Designing a nanobody against a bacterial DNA-binding prophage protein

The target was a DNA-binding prophage protein from bacteria, possibly a single domain of it, and the binder was a nanobody of 116 residues. Every statement about binding here comes from a prediction, and the structures too were computed rather than measured.

Target sequence: MGLTKDFRQTVQARAARDPAFRRALFQEAVQTLLQGDIDAGRAAIRDYINATLGFEKLSAALGRPQKSLMRMFGPGGNPTAENLLGVIGVLQVKTGVHLEVRAVADAA

Starting nanobody: QLQLVESGGGLVQAGGSLRLSCTASGSAYQMGWFRQGPGKEREFVAVISKLGRVTYYVDSVKGRFTISRDNAKNTLYLQMNSLKSEDTAVYYCAATPYSDYDNWYWGKGTRVTVSS

Residues are numbered sequentially along each chain, without an antibody numbering scheme. In the starting model, binder Ser49, Lys50, Leu51 and Arg53 gathered around target Glu28, hydrogen bonding to it largely through their backbones. Binder Tyr29 lay against the target helix bearing Ala43, Ala44 and Asp47, while binder Val47, Val54 and Tyr56 covered a mostly nonpolar patch that included target Phe7 and Phe21. Each variant was built from, and compared with, the best design so far, called the reference.

1. The Tyr29 to Gly variant showed poorer predicted binding. The tyrosine had rested on target Ala43, Ala44 and Asp47, with hydrogen bonds to Asp47 and the Ala44 backbone. With glycine, the binder could not be placed reliably. Removing the side chain probably cost both packing and polar anchoring.

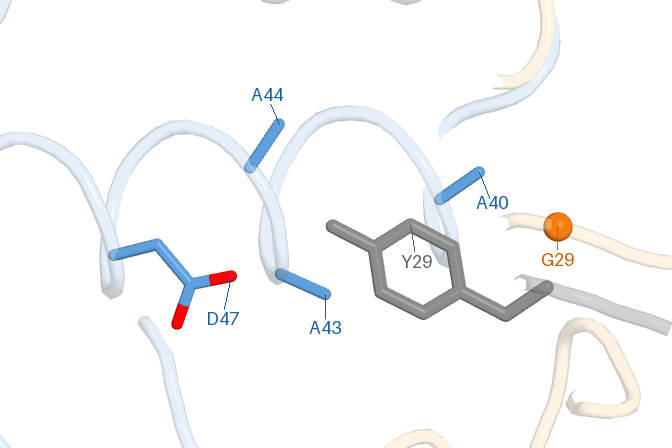
Tyr29 to Gly beside target Ala40, Ala43, Ala44 and Asp47, with the old side chain gray, the new residue orange and target residues blue. Each close-up shows one of several predicted models, with close polar atoms joined by dashes; the text counts only contacts that most of the models share.

2. For the Leu51 to Asp variant, the interface was predicted to bind far worse. Leucine had lain against target Glu28, Gln31 and Thr32, and no trustworthy arrangement emerged for aspartate. A likely reason is that it exchanged nonpolar packing for a negative charge beside the negative Glu28.

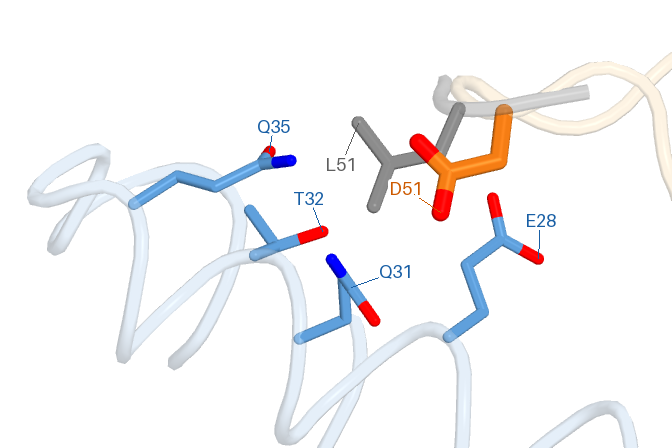
Leu51 to Asp, with target Glu28, Gln31, Thr32 and Gln35.

3. Taken alone, Val54 to Ile was expected to leave binding about as tight as in the reference. Both side chains touched target Phe21, Ala24 and Leu25, while contacts elsewhere came and went. The patch apparently accepted an extra carbon without rewarding it, and valine stayed.

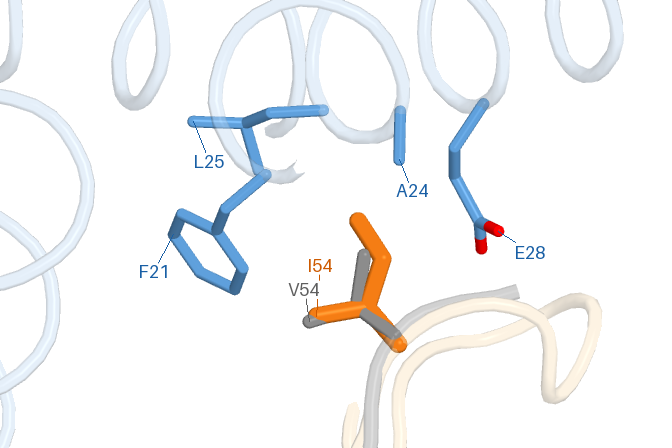
Val54 to Ile, with target Phe21, Ala24, Leu25 and Glu28.

4. With Ser49 to Glu present, the binder's predicted hold loosened greatly. Serine had hydrogen bonded to target Glu28, and the variant gave no dependable model of the complex. A small hydroxyl can donate a hydrogen bond to a carboxylate, whereas glutamate would probably crowd and repel it.

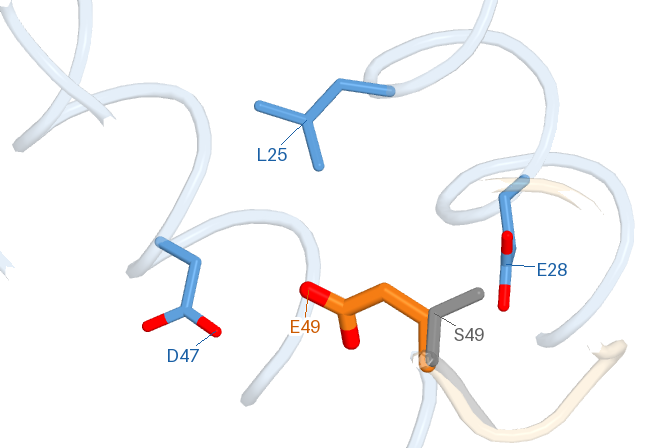
Ser49 to Glu, with target Leu25, Glu28 and Asp47.

5. Leu51 to Arg made the nanobody bind worse in the prediction. Arginine kept leucine's contacts with target Glu28, Gln31 and Thr32 and also reached Gln35, though binder Tyr101 lost its hydrogen bond to target Asn50. Since either charge fared poorly at position 51, the site seemed to prefer a nonpolar side chain.

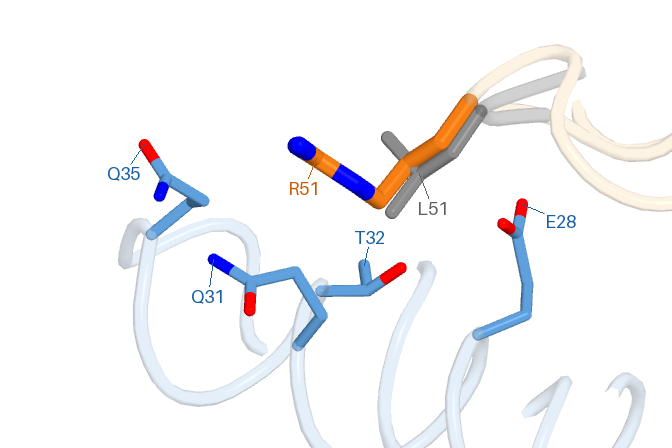
Leu51 to Arg, with target Glu28, Gln31, Thr32 and Gln35.

6. The variant combining Tyr29 to Trp and Lys50 to Ile showed poorer computed binding. Tryptophan still covered target Ala43, Ala44 and Asp47 but lacked tyrosine's hydrogen bonds. Isoleucine kept the backbone bond to target Glu28 and added packing there, and the binder shifted. The missing hydroxyl may have mattered, but the two substitutions could not be judged separately.

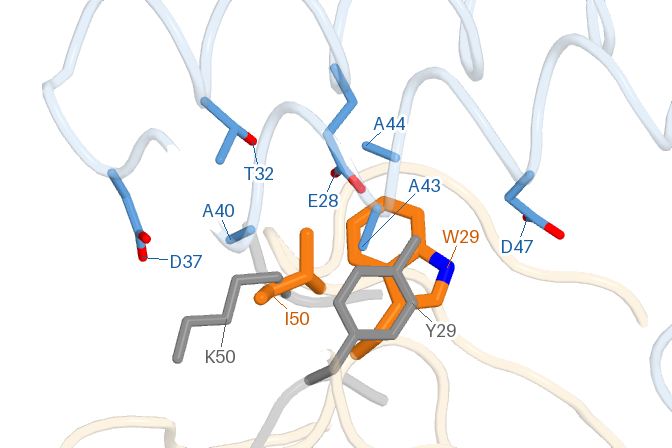
Tyr29 to Trp and Lys50 to Ile, with target residues including Glu28, Ala43, Ala44 and Asp47.

7. For the Ser99 to Asp variant, the modelled interface bound about the same. Serine had sat against target Pro75, which aspartate only grazed. Elsewhere, binder Tyr98 gained a hydrogen bond to target Asp37, and binder Tyr101 lost its bond to target Asn50. The starting design remained the reference.

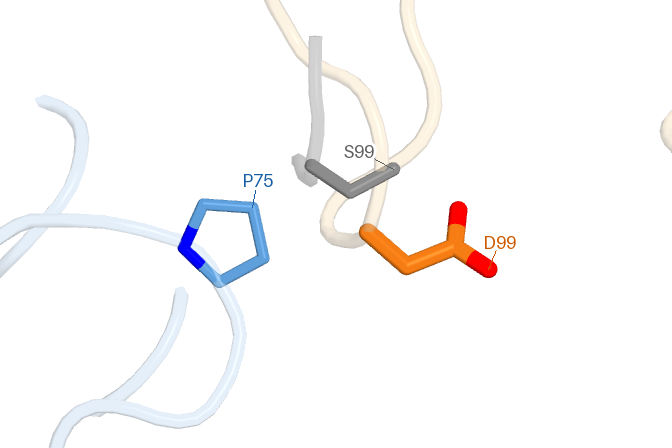
Ser99 to Asp, with target Pro75.

8. Taken alone, the Lys50 to Tyr variant was predicted to bind more tightly than the reference. Lysine had offered only a backbone hydrogen bond to target Glu28. Tyrosine preserved it and settled against target Thr32, Asp37 and Ala40, so its broad ring probably made use of surface that the flexible lysine had left uncovered. This variant became the reference.

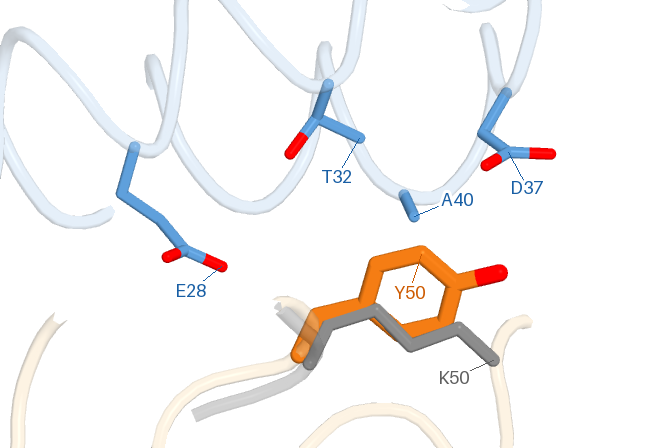
Lys50 to Tyr, with target Glu28, Thr32, Asp37 and Ala40.

9. With Tyr101 to Ser and Trp104 to Glu both present, the predicted hold tightened. Serine gave up tyrosine's packing against target Ala43, Arg46, Gly74 and Pro75. Where tryptophan had touched only target Thr4, glutamate formed a salt bridge with target Arg8 and hydrogen bonds to the backbone of Asp6, Phe7 and Arg8. These lie at the start of a helix, where free backbone NH groups suit a negative charge. That is a plausible explanation, although the binder also shifted and neither substitution was tested alone. Both were carried forward.

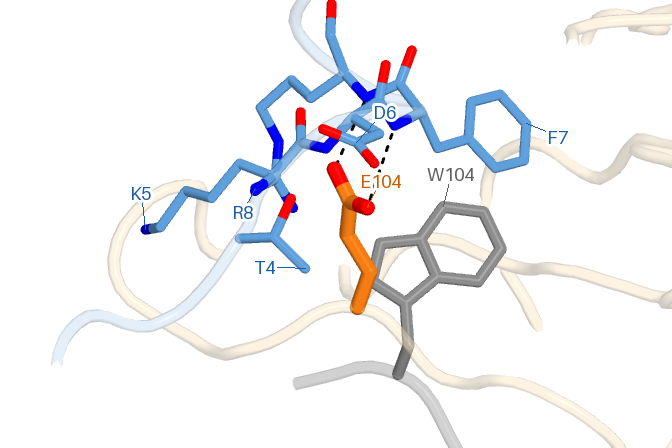
Trp104 to Glu, with target Thr4, Lys5, Asp6, Phe7 and Arg8.

10. Ser99 to Lys made the nanobody bind worse in the model. Serine's packing against target Pro75 gave way to glancing contact with Asp39 and Pro75. Aspartate had also drawn away from Pro75 in an earlier reference without penalty, so these contacts did not fully explain the decline.

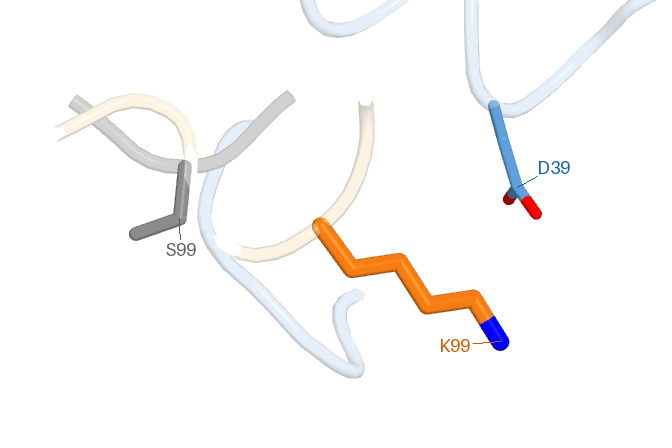
Ser99 to Lys near target Asp39, with the old binder laid onto the new pose.

11. The Asp102 to Glu variant showed essentially unchanged predicted binding. Aspartate had scarcely reached target Lys5 and Arg8. Glutamate bonded to Arg8 through its backbone, while binder Arg42 lost a salt bridge to target Asp6. The longer acid brought no clear benefit and was not kept.

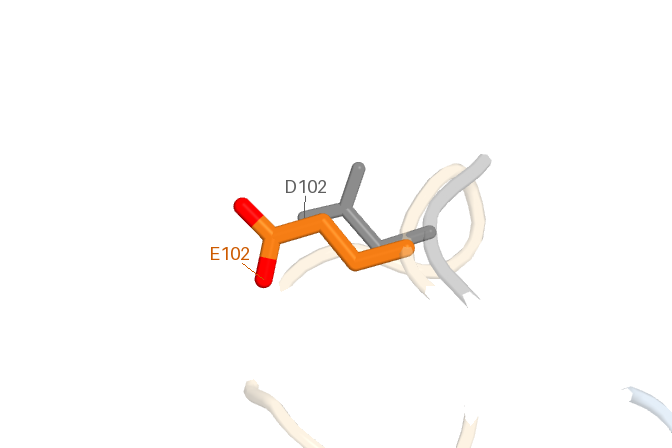
Asp102 to Glu, with no target residue close enough to draw.

12. For the Glu104 to Asp variant, the interface was computed to bind about as well as before. Aspartate retained the salt bridge to target Arg8 and the bonds to the backbone of Asp6, Phe7 and Arg8. This suggested that the carboxylate mattered more than the length of its side chain. Glu104 stayed in the reference.

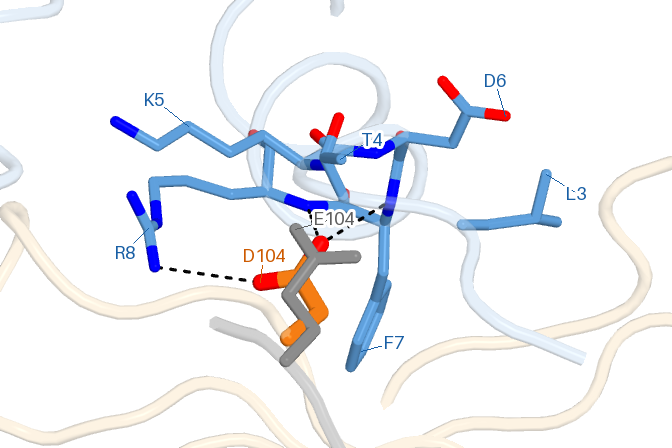
Glu104 to Asp, with target residues Leu3 through Arg8.

13. On its own, the Gly52 to Asn variant was expected to bind less tightly than the reference. Both residues only brushed target Glu28, so direct contacts offered no explanation. Binder Asp100 gained a salt bridge to target Arg8 but also approached the like-charged target Asp47. That repulsion, or the loss of glycine's backbone freedom, may have contributed.

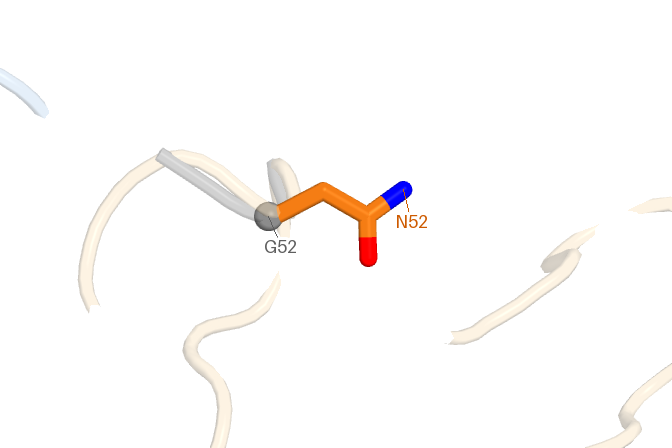
Gly52 to Asn, with no target residue near enough to be shown.

14. With Gln30 to Leu and Ser49 to His in place, the predicted hold loosened sharply. Leucine touched target Phe7 as glutamine had. Histidine still hydrogen bonded to target Glu28 and now pressed against it and Leu25, but neighbouring binder Tyr50 lost its backbone bond to Glu28. Crowding at position 49 would fit the earlier glutamate result, although a cost from the leucine could not be excluded.

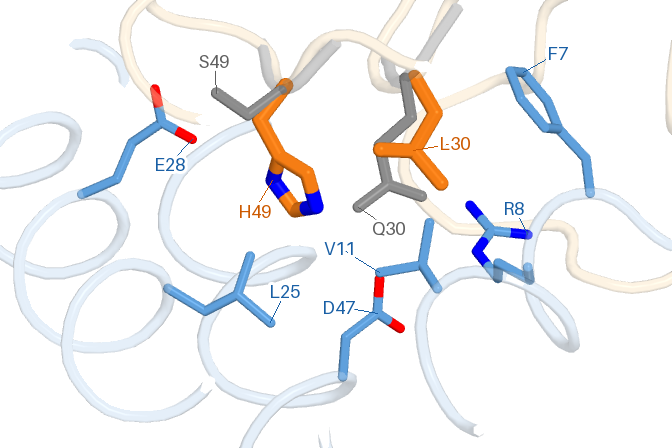
Ser49 to His and Gln30 to Leu, with target residues including Phe7, Leu25, Glu28 and Asp47.

15. Asn103 to Leu made the nanobody a poorer binder in the prediction. Packing against target Leu3 was replaced by a backbone hydrogen bond to target Arg8, and binder Arg42 lost its salt bridge to target Asp6. That bridge had disappeared harmlessly in other variants, so the cause was unclear, though leucine found no packing partner on the target.

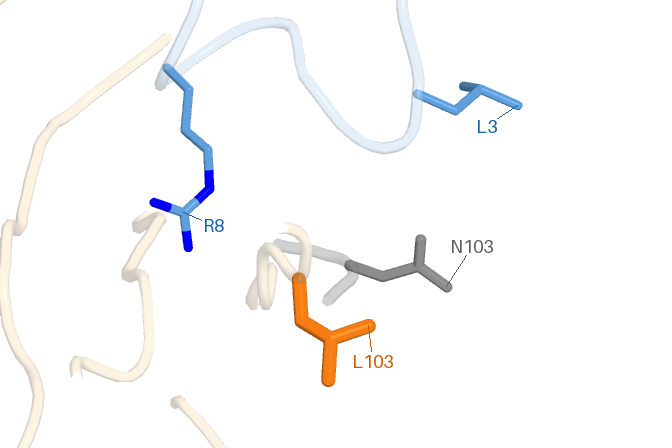
Asn103 to Leu, with target Leu3 and Arg8.

16. The Tyr56 to Val variant showed weaker modelled binding. Tyrosine had lain against target Arg14 and Phe21 and hydrogen bonded to Arg17. Valine touched target Thr10 and Phe21 but neither arginine, and the binder moved. The site seemed to favor a side chain with both reach and a polar tip.

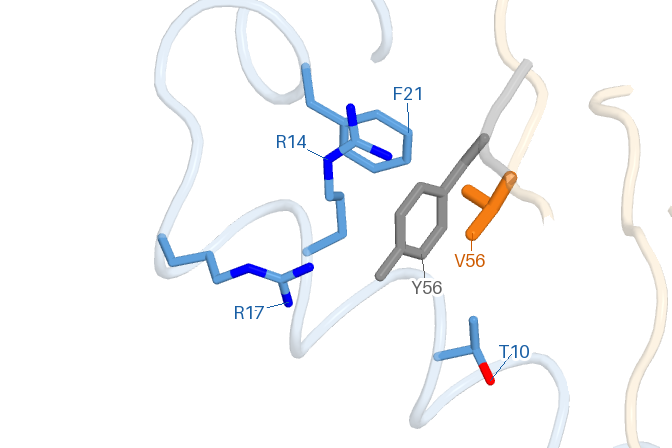
Tyr56 to Val, with target Thr10, Arg14, Arg17 and Phe21.

17. For the Thr96 to Asn variant, the interface was predicted to bind far better. Both residues touched target Phe7, so the local contact did not explain the gain. The binder as a whole resettled, with its Tyr29 leaving target Ala44 and Asp47 for Arg46, its Gln30 backbone bonding to target Asp47, and its Phe34 meeting target Thr10. Replacing the branched threonine may have allowed a better overall fit. This variant became the reference.

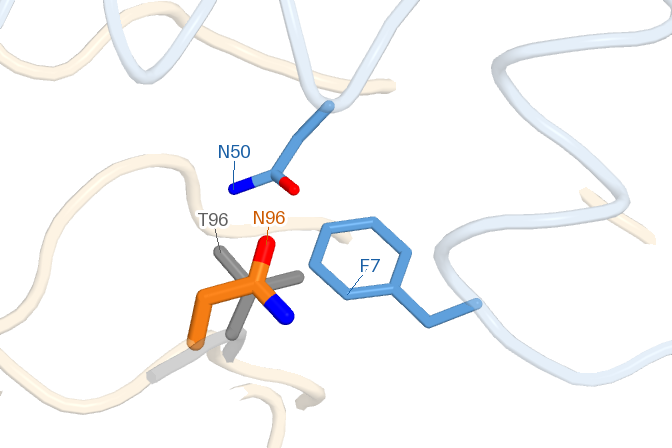
Thr96 to Asn near target Phe7 and Asn50, with the old binder laid onto the new pose.

18. Taken together, Arg53 to Lys and Asp102 to Arg were expected to leave binding far weaker than in the reference. Arginine's salt bridge to target Glu28 gave way to a bond from the lysine backbone, plus a hydrogen bond to target Gln31. Binder position 102 left target Met70 and only skimmed the positive target Arg8. The binder shifted, returning its Tyr29 to target Ala44 and Asp47. Undoing the new fit may explain the loss, but either substitution could have caused it.

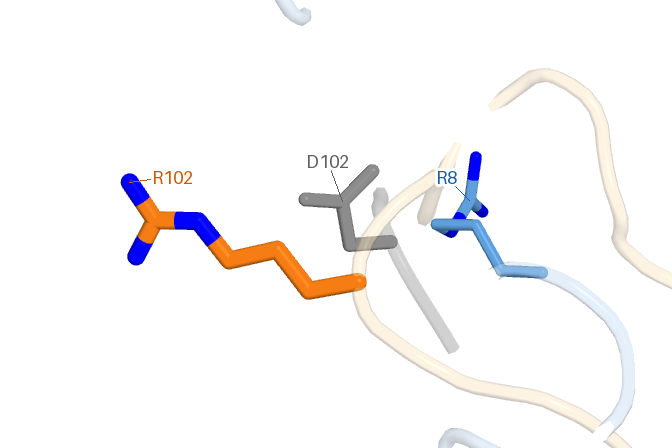
Asp102 to Arg near target Arg8, with the old binder laid onto the new pose.

19. With Tyr29 to Phe and Tyr56 to Trp present, the computed hold loosened. Phenylalanine stayed against target Ala43 and Arg46 but could not bond to the Phe73 backbone. Tryptophan stayed against target Arg14 and Phe21 but lost the packing and hydrogen bond with Asp18. Aromatic bulk alone appeared insufficient at one or both positions.

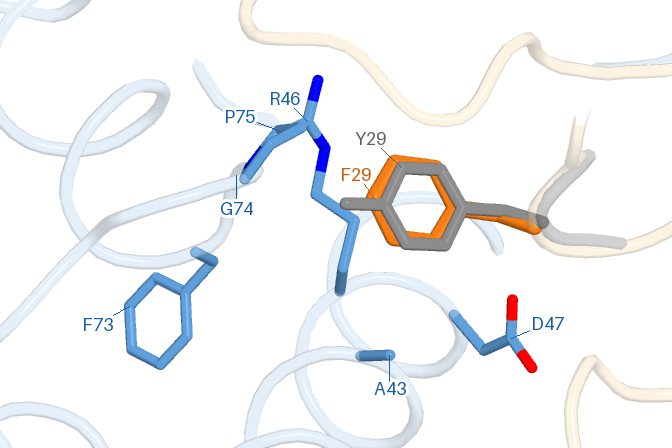
Tyr29 to Phe, with target Ala43, Arg46, Asp47, Phe73, Gly74 and Pro75.

The best design overall was variant 17, which carried Lys50 to Tyr, Thr96 to Asn, Tyr101 to Ser and Trp104 to Glu. It was predicted to bind far better than the starting nanobody, and its interface was modelled with confidence.

Final nanobody: QLQLVESGGGLVQAGGSLRLSCTASGSAYQMGWFRQGPGKEREFVAVISYLGRVTYYVDSVKGRFTISRDNAKNTLYLQMNSLKSEDTAVYYCAANPYSDSDNEYWGKGTRVTVSS

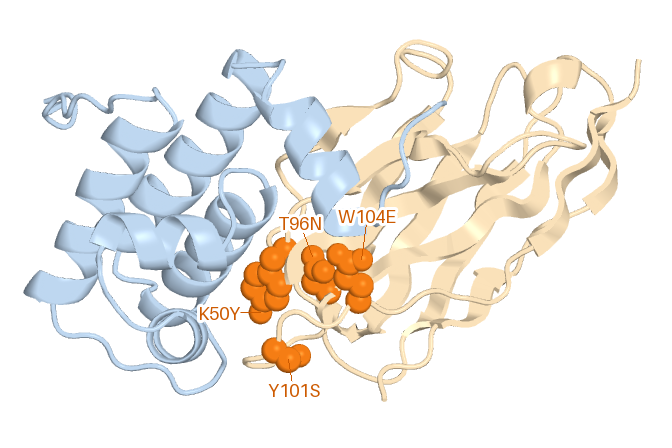
The whole final complex, with the target pale blue, the binder pale orange and the side chains that differ from the start as orange spheres.

The predictions favored a binder that surrounded target Glu28 with a small hydrogen bond donor at position 49, a nonpolar leucine at 51, glycine at 52 and a salt-bridging arginine at 53, though that arginine was changed only in a pair. Tyrosine was preferred at binder positions 29, 50 and 56. In the final model, Tyr29 and Tyr50 both lay against target Ala43, Tyr29 bonded to the target Phe73 backbone, and Tyr56 bonded to target Asp18.

Around target Phe7 and Arg8, the favored design had asparagine at binder position 96 and an acid at 104, introduced alongside serine at 101. Either glutamate or aspartate served at 104, much as valine or isoleucine served at 54 against target Phe21, Ala24 and Leu25. The predictions argued against bulk or negative charge at binder position 49, either charge at 51, lysine at 99, leucine at 103, and replacements at 29 and 56 that gave up tyrosine's combination of ring and hydroxyl.